Designing a minibinder for an Alicyclobacillus LRAT domain-containing protein

The binder covers a surface of helices and loops on this LRAT domain-containing protein from Alicyclobacillus. The patch is rich in aromatic and other hydrophobic side chains, with lysines and arginines among them. The binder is an 89-residue minibinder with three helices. All structures and binding effects here are computed, and none is measured.

Target sequence: MLQPGDLVFIRGTEGLAGPIKKFTRSPYTHIAGLAIDGELIESQALRRTGYQSLETYRGVADVYTCKVLSPEQRHQIVDFVKREVGGKYDYFLFGWLAFRSLLGNAMPSYFGSKRHICTTLWADAYKQVGIELCPHTPYPTPGELSASKLLQHVGSF

Starting binder sequence: NDDDEDDEEDRAPRRMQKNMRKFVKRALAALEARDKGQEVDFDDDDDDEEYNALLRRVLKRVSASEVKDLIELMKLVLKLADADDEDDQ

Modelled complex:
């Protein structure tokens, strides 16, 4: 059963997927999150943060849920993400993550940005309700998010 | 360059985007020099020494194949960021 705030991890082949696969060693190249049934919000290259149909990712999507979230927390997460609609993708953060994949924990901090990449949009939304999906980094890759101990795989789409 | 609409709330994010653009351009130049077998030159008096140290570490750890991959990635990042900035007018 899909719930608001559930995360949809995508095994993509388009856009930035090639570089992401090379530098992160995960089949997941993108994430989006569920706003309501069948409707996602995502931060994605080549467009502003916006809505996307879950149907777009049929055959290449795995759904993860955070079972500790209350319905109110799920509402608050989605409300945060809705306020980010129209925002720009952070191409420089994306580039920065490639260097982090090579240097690991020795990377300097990436200064807080008003922009997002696919992962930080939703990770930051979860932080609004006190949930740290990846406490080891504020800038997780899709693979790192999928490995969060707070997320459980609940299905494929 | 500096027609300030005094929006203090937006100043730090703009500075980060500007700093990262500078870093990516420097990274691209260093990677291209390495790919050509040339000596990589870093400006030691630059207040970006943290970024130079980072680039030195990257160049020490990357294979020739990874250098080419990073070059293509840095070019893509700049191209997309530049196009995105132009849309704002």
């Amino acid at each position: 059963m899909l719930q608001p705030g559930d995360l949809v991890f995508i095994r993509g082949t388009e856009g930035l997927a090639g570089p992401i696969k090379k530098f992160t060693r995960s089949p997941y190249t993108h994430i989006a999150g569920l706003a309501i049934d069948g409707e996602l919000i995502e931060s994605q290259a080549l467009r502003r943060t916006g809505y996307q149909s879950l149907e777009t990712y049929r055959g290449v999507a795995d759904v993860y849920t955070c079972k500790v979230l209350s319905p109110e927390q799920r509402h608050q997460i989605v409300d945060f993400v809705k306020r980010e609609v129209g925002g720009k993708y952070d191409y420089f953060l994306f580039g920065w993550l490639a260097f982090r994949s090579l240097l690991g924990n020795a990377m300097p901090s990436y200064f807080g940005s008003k922009r997002h990449i696919c992962t930080t949009l939703w990770a930051d939304a979860y932080k609004q309700v006190g949930i740290e999906l990846c406490p080891h980094t504020p800038y997780p890759t899709p693979g790192e998010l999928s490995a969060s101990k707070l997320l459980q795989h609940v299905g494929s789409f | 360059n500096d027609d300030d609409e005094d929006d203090e709330e937006d100043r730090a994010p703009r500075r980060m985007q500007k700093n990262m653009r500078k870093f990516v351009k420097r990274a691209l130049a260093a990677l291209e020099a390495r790919d050509k077998g040339q000596e990589v030159d870093f400006d030691d008096d630059d207040d970006d020494e943290e970024y130079n140290a980072l680039l030195r570490r990257v160049l020490k750890r990357v294979s020739a194949s990874e250098v080419k991959d990073l070059i293509e990635l840095m070019k893509l990042v700049l191209k997309l960021a530049d196009a995105d900035d132009e849309d704002d007018q």

Substitutions always refer to the binder. Each mutant is built on the best design so far, at first the starting binder, and is compared with it.

1. Q: True or false: the P13Q, M16Q mutant is predicted to bind less tightly than the starting design. A: False; it is predicted to bind more tightly. In helix 1, Pro13 and Met16 rest against the target's Lys114 and its Tyr110 and Phe111, respectively. Gln13 adds hydrogen bonds to the target's Ser113 and Lys114 backbone, and Gln16 to its Tyr110 and Phe111 backbone. Amides plausibly suit this loop's available polar groups, and removing proline may steady the helix. Both substitutions are carried forward.

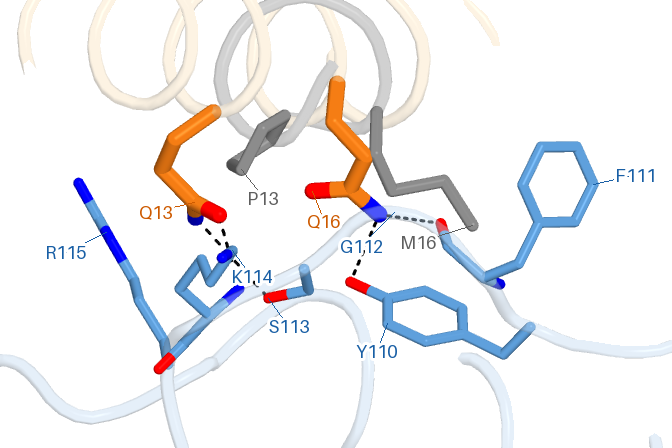
P13Q and M16Q beside target residues Tyr110 through Arg115, with old side chains in gray, new ones in orange and the target's residues in blue. Here and below, any dashes link polar atoms that lie close in one sampled model; the discussion ignores those that don't recur across predictions.

2. Q: Does the Y51I, V58T, L76M mutant retain, exceed or fall short of the predicted binding of the best design so far? A: It falls short. In helix 2, Ile51 loses the tyrosine's contact with target Trp96, while Thr58 brings a hydroxyl to target Phe99 and Leu103, where valine is entirely nonpolar. Met76 in helix 3 still meets target Leu16. Poorer hydrophobic packing may be responsible, and the mutant is dropped.

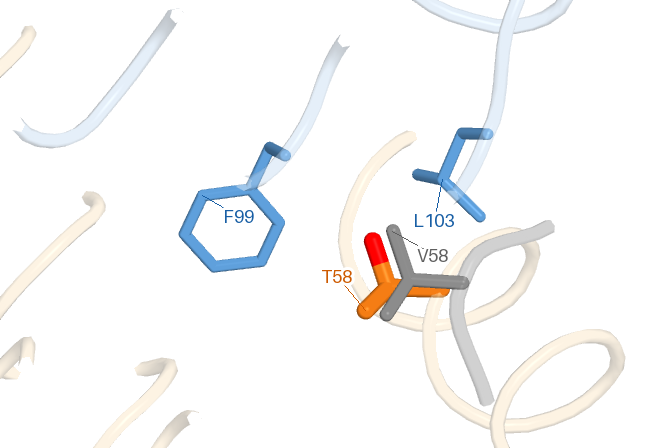
V58T beside target Phe99 and Leu103.

3. Q: Which direction does predicted binding move with L78F and D88E? A: Sharply downward. In helix 3, Phe78 sits more fully against target Phe92 than leucine does. Glu88 keeps the aspartate's salt bridge to target Lys88 but loses the one to Arg48. Far away, binder Gln13 and Gln16 lose hydrogen bonds. The larger ring may shift the binder's seating, though the contacts do not single out a cause.

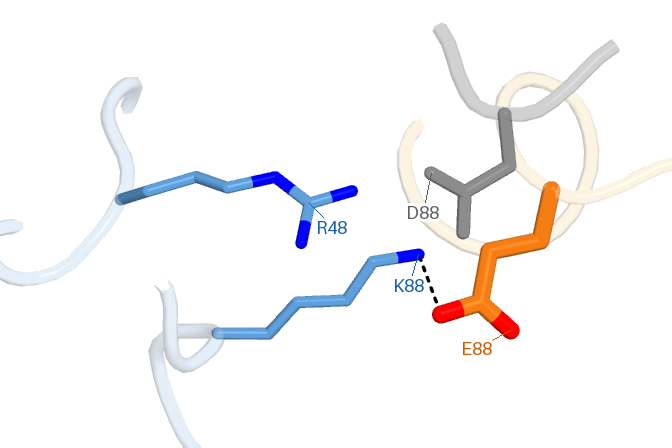
D88E beside target Arg48 and Lys88.

4. Q: Is the Q17W, M20I, L54R mutant expected to hold onto the target as well as before? A: No, far less well, and its position on the target becomes uncertain. Beforehand, Gln17 in helix 1 hydrogen-bonds to target Asp90 and Arg115, and Met20 lies against target Phe92, Trp96 and Tyr110. Leu54 in helix 2 meets target Trp96, Leu103, Met107 and Pro108. Added bulk, branching or a charge amid nonpolar groups could each disrupt this fit, but the new contacts cannot be read reliably.

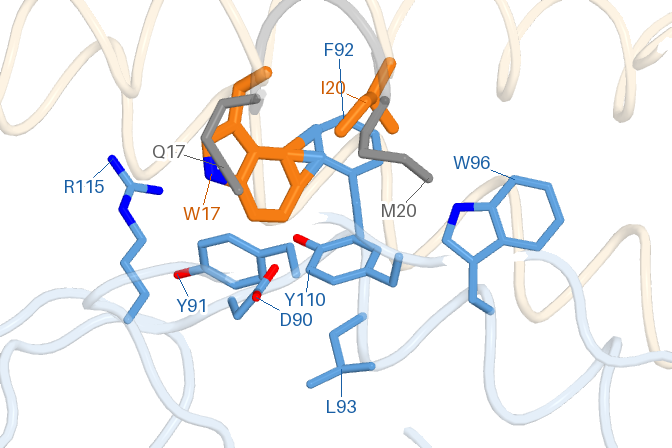
Q17W and M20I near target Asp90, Phe92, Trp96, Tyr110 and Arg115.

5. Q: Are R21P, D69P and L70I together likely to hurt the modelled interaction? A: Yes, badly. Pro21 in helix 1 still touches target Phe92, as arginine does. In helix 3, Pro69 gives up the aspartate's salt bridge to target Lys22, and Ile70 keeps target Leu102 but loses Phe23 and Phe99. Proline cannot donate a backbone hydrogen bond, so distorted helices may compound these losses.

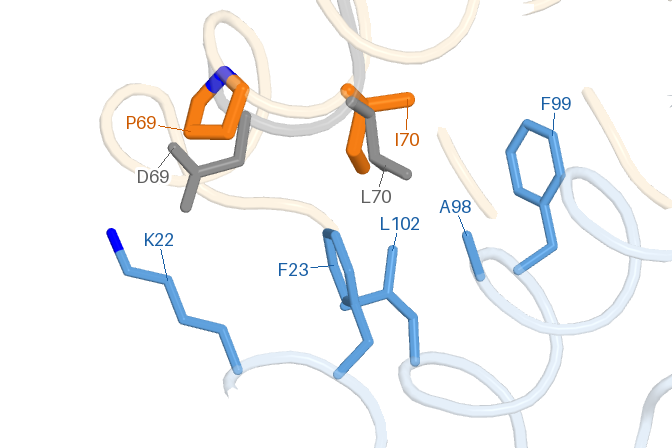
D69P and L70I near target Lys22, Phe23, Phe99 and Leu102.

6. Q: After E9S, E66F and V77P, is the binder predicted to attach better? A: No, it attaches far less well in the prediction. Ser9 in helix 1 loses the salt bridge to target Lys114. In helix 3, Phe66 gains contact with target Lys22 and Phe23, but Pro77 touches only target Tyr91, where valine also reaches Phe92. A proline midway along this contact helix is a plausible culprit, although it is not tested alone.

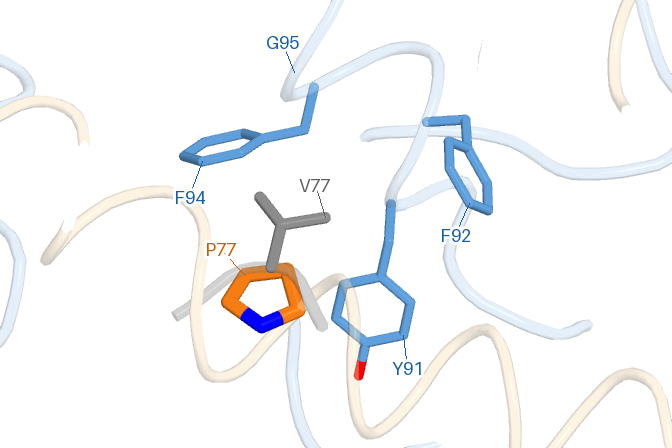
V77P near target Tyr91, Phe92, Phe94 and Gly95.

7. Q: True or false: the F23W, L70Y mutant is predicted to bind less tightly than the best design so far. A: False; predicted binding is roughly equal. Binder Trp23 in helix 1 keeps target Phe99 and trades Trp96 for Met107. Tyr70 in helix 3 preserves the leucine's contacts and adds hydrogen bonds to target Ser101 and the Ala98 backbone. Both sites seem to have room for large rings, but with no net gain the pair is not kept.

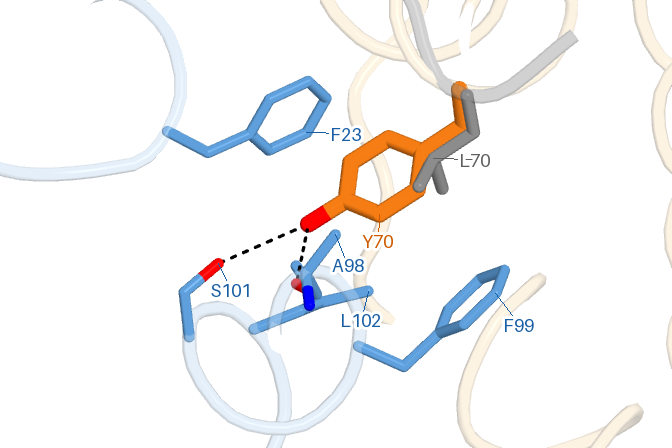
L70Y beside target Phe23, Ala98, Phe99, Ser101 and Leu102.

8. Q: Does the F23L, L54T, L80H mutant retain, exceed or fall short of the predicted binding of the best design so far? A: It falls far short. Binder Leu23 in helix 1 loses the ring's contacts with target Trp96 and Phe99, and Thr54 in helix 2 also loses Trp96. His80 in helix 3 still meets target Leu46 and Tyr91 but is more polar than leucine. Together they probably thin the hydrophobic cover over the target.

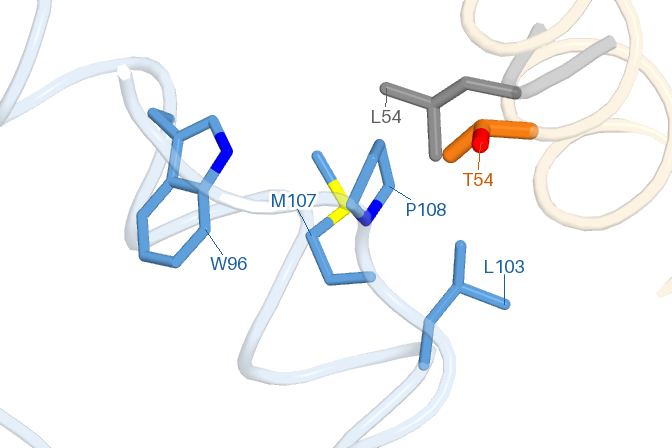
L54T near target Trp96, Leu103, Met107 and Pro108.

9. Q: Which direction does predicted binding move with A12I, L73I and L76F? A: Upward. In helix 3, Ile73 keeps target Pro19, Phe23 and Phe94 and adds Leu16. Phe76 extends from target Leu16 to Ala45 and Phe94. Position 12 in helix 1 makes no lasting contact either way. Fuller filling of a nonpolar patch is the likely benefit, and it comes despite the loss of the binder's hydrogen bonds to target Ser113 and Tyr110. All three substitutions are carried forward.

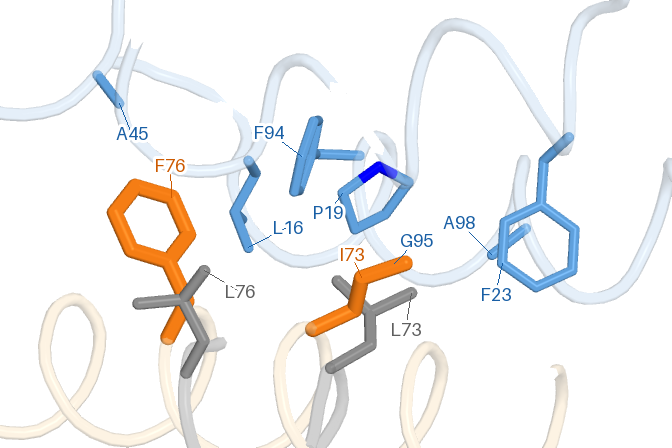
L73I and L76F among target Leu16, Pro19, Phe23, Ala45 and Phe94.

10. Q: Is the D6E, V62Y, E66T mutant expected to hold onto the target as well as before? A: Yes, about as well. Position 6 in helix 1 stays clear of the target. Tyr62, in the loop after helix 2, keeps the valine's contact with target Leu102 and adds a hydrogen bond to its backbone. Thr66 in helix 3 adds one to target Lys22. Such bonds may merely replace bonds to water, and the substitutions are not kept.

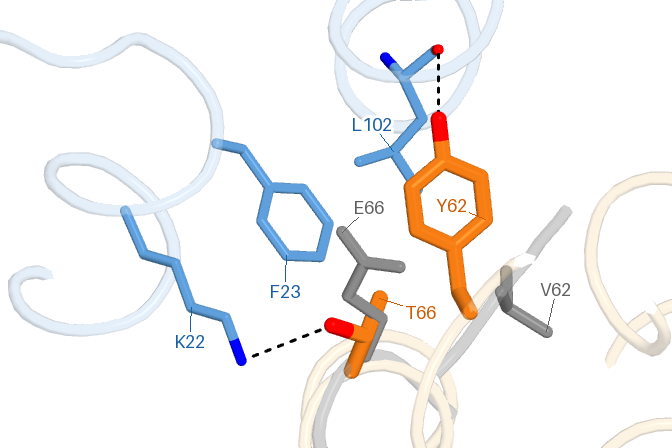
V62Y and E66T beside target Lys22, Phe23 and Leu102.

11. Q: Are F23E and V77A together likely to hurt the modelled interaction? A: Yes, severely, and the binder can no longer be placed with confidence. Beforehand, binder Phe23 in helix 1 leans on target Phe99, and Val77 in helix 3 on target Tyr91 and Phe92. Glutamate would bring a charge to a hydrophobic site and alanine could leave a gap, so either may contribute.

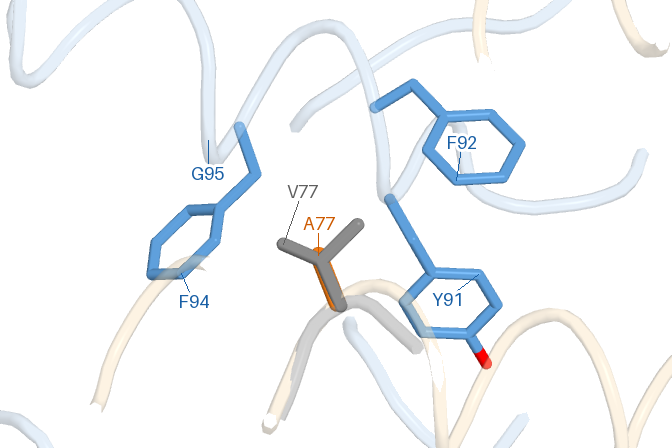
V77A near target Tyr91, Phe92, Phe94 and Gly95.

12. Q: After E9D and A29E, is the binder predicted to attach better? A: No, about as before. In helix 1, the shorter Asp9 only grazes target Lys114, which glutamate lies against, and position 29 has no regular partner on the target. Both appear peripheral, and neither substitution is kept.

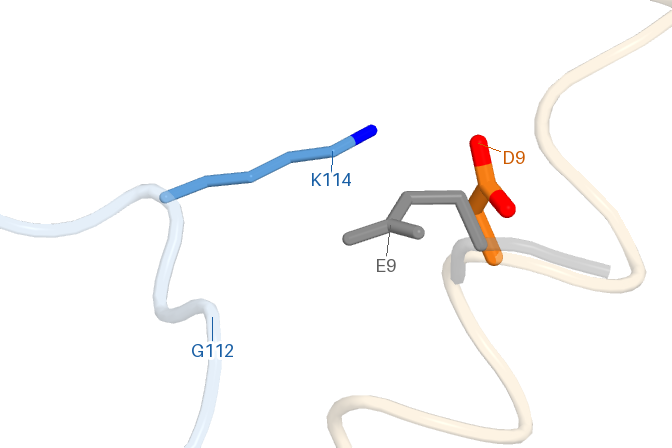
E9D near target Gly112 and Lys114.

13. Q: True or false: the R21K, R61F mutant is predicted to bind less tightly than the best design so far. A: False; the prediction is roughly level. Lys21 in helix 1 meets target Phe92 as arginine does. Phe61 in helix 2 loses both the hydrogen bond to the target's Leu102 backbone and the contact with Leu103. Those contacts seem dispensable here, but the mutant offers no gain and is set aside.

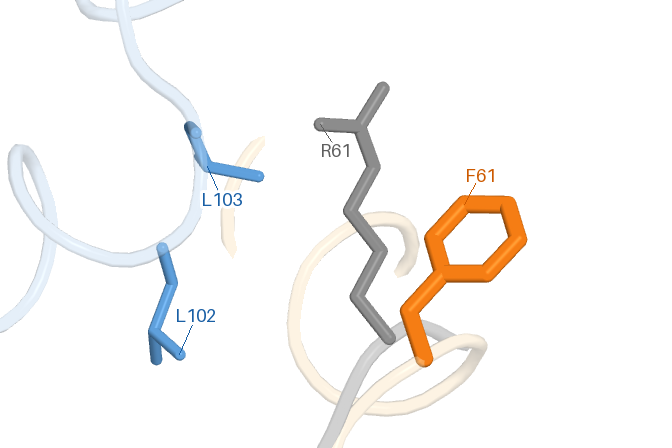
R61F near target Leu102 and Leu103.

14. Q: Does the L54Y, E72I, A81K mutant retain, exceed or fall short of the predicted binding of the best design so far? A: It falls well short, by a large margin. Tyr54 in helix 2 adds target Phe99 to the leucine's contacts. In helix 3, Ile72 only brushes target Leu16, and Lys81 keeps target Tyr91 but loses the alanine's contact with Phe92. Binder Gln13 also loses its hydrogen bonds to the target backbone. Crowding at 54 or 81 may push the binder out of place.

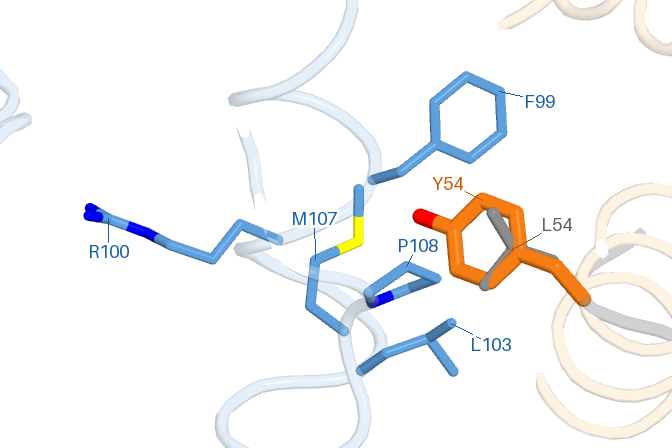
L54Y among target Phe99, Leu103, Met107 and Pro108.

15. Q: Which direction does predicted binding move with Q16K, R21Y and S65Q? A: Nowhere much; it stays about flat. In helix 1, Lys16 and Tyr21 keep their predecessors' contacts with target Phe111 and Phe92, respectively. Gln65 in helix 3 loses the serine's hydrogen bond to target Lys22. Long or aromatic side chains can apparently still lie along those target rings. The substitutions are not adopted.

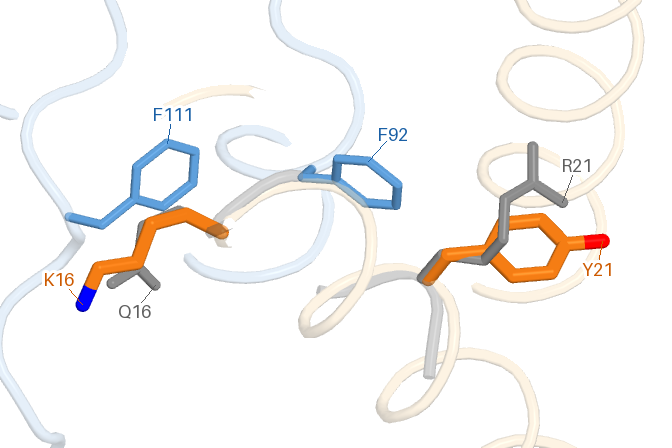
Q16K and R21Y beside target Phe111 and Phe92.

16. Q: Is the E66R, L80I mutant expected to hold onto the target as well as before? A: No, less well. In helix 3, Arg66 keeps target Phe23 and now also touches Lys22, while Ile80 meets the same target Ala45, Leu46 and Tyr91 as leucine. Binder Gln13 loses its hold on target Lys114. Like charges near Lys22 or a poorer shape at 80 could matter, but the contacts do not settle it.

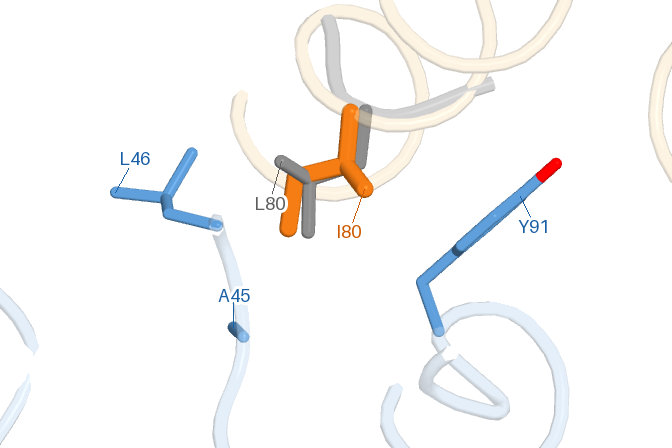
L80I beside target Ala45, Leu46 and Tyr91.

17. Q: Are S65D and D84P together likely to hurt the modelled interaction? A: No, it probably stays about the same. In helix 3, Asp65 loses the hydrogen bond to target Lys22. Pro84 gives up salt bridges to target Lys88 and Arg115 and a hydrogen bond to Tyr91. These polar contacts may be worth little, and proline may be easier to accommodate late in the helix. Neither substitution is kept.

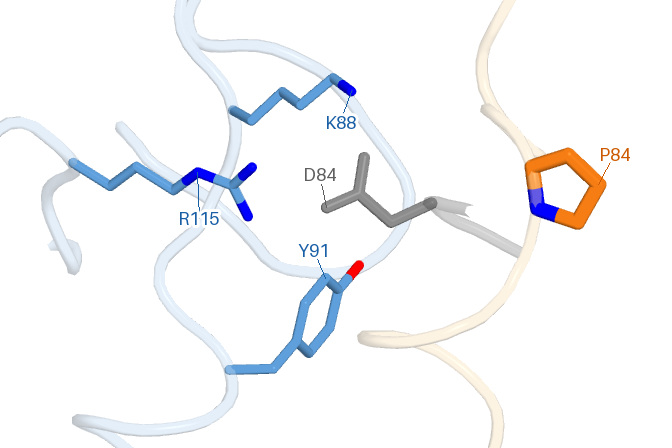
D84P near target Lys88, Tyr91 and Arg115.

The best design overall is mutant 9, which carries A12I, P13Q, M16Q, L73I and L76F. Its predicted binding is far better than that of the starting design, and its interface is modelled with confidence.

Final binder sequence: NDDDEDDEEDRIQRRQQKNMRKFVKRALAALEARDKGQEVDFDDDDDDEEYNALLRRVLKRVSASEVKDLIEIMKFVLKLADADDEDDQ

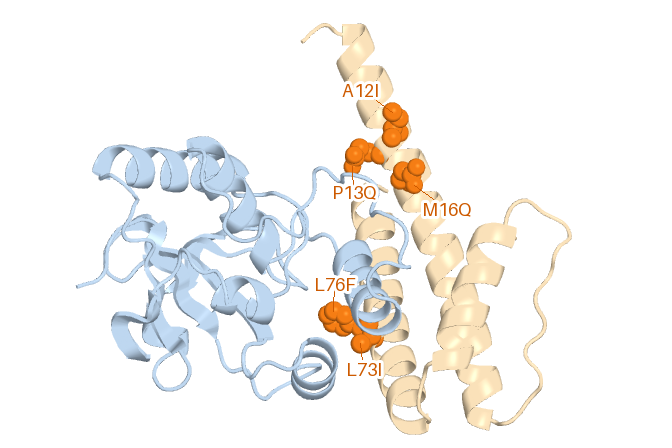
The whole final complex, with the target in pale blue, the binder in pale orange and the side chains that differ from the start as orange spheres.

What does this target want from a binder? The predictions favor broad, well-fitted hydrophobic cover, though every substitution is tested in company, so individual roles are inferred. On helix 3, they favor Ile73 and Phe76 over target Leu16 and Phe94, compact Val77 and Ala81 against target Tyr91 and Phe92, and leucine at 80. Leucine or tyrosine serves at 70. On helices 1 and 2, they favor Met20, an aromatic ring at 23, Leu54 and Val58, which cover target Phe92, Phe99, Leu103 and Tyr110. Glutamines at 13 and 16 suit the target's Tyr110 to Lys114 loop, with lysine also tolerated at 16.

Binder positions 61, 62, 65 and 84 appear more forgiving, and extra hydrogen bonds do not guarantee a predicted gain. The predictions argue against prolines within the main contact stretches of the helices, charged or polar groups at the hydrophobic positions, shrinking residues 23 or 77, and adding bulk at 54 or 81.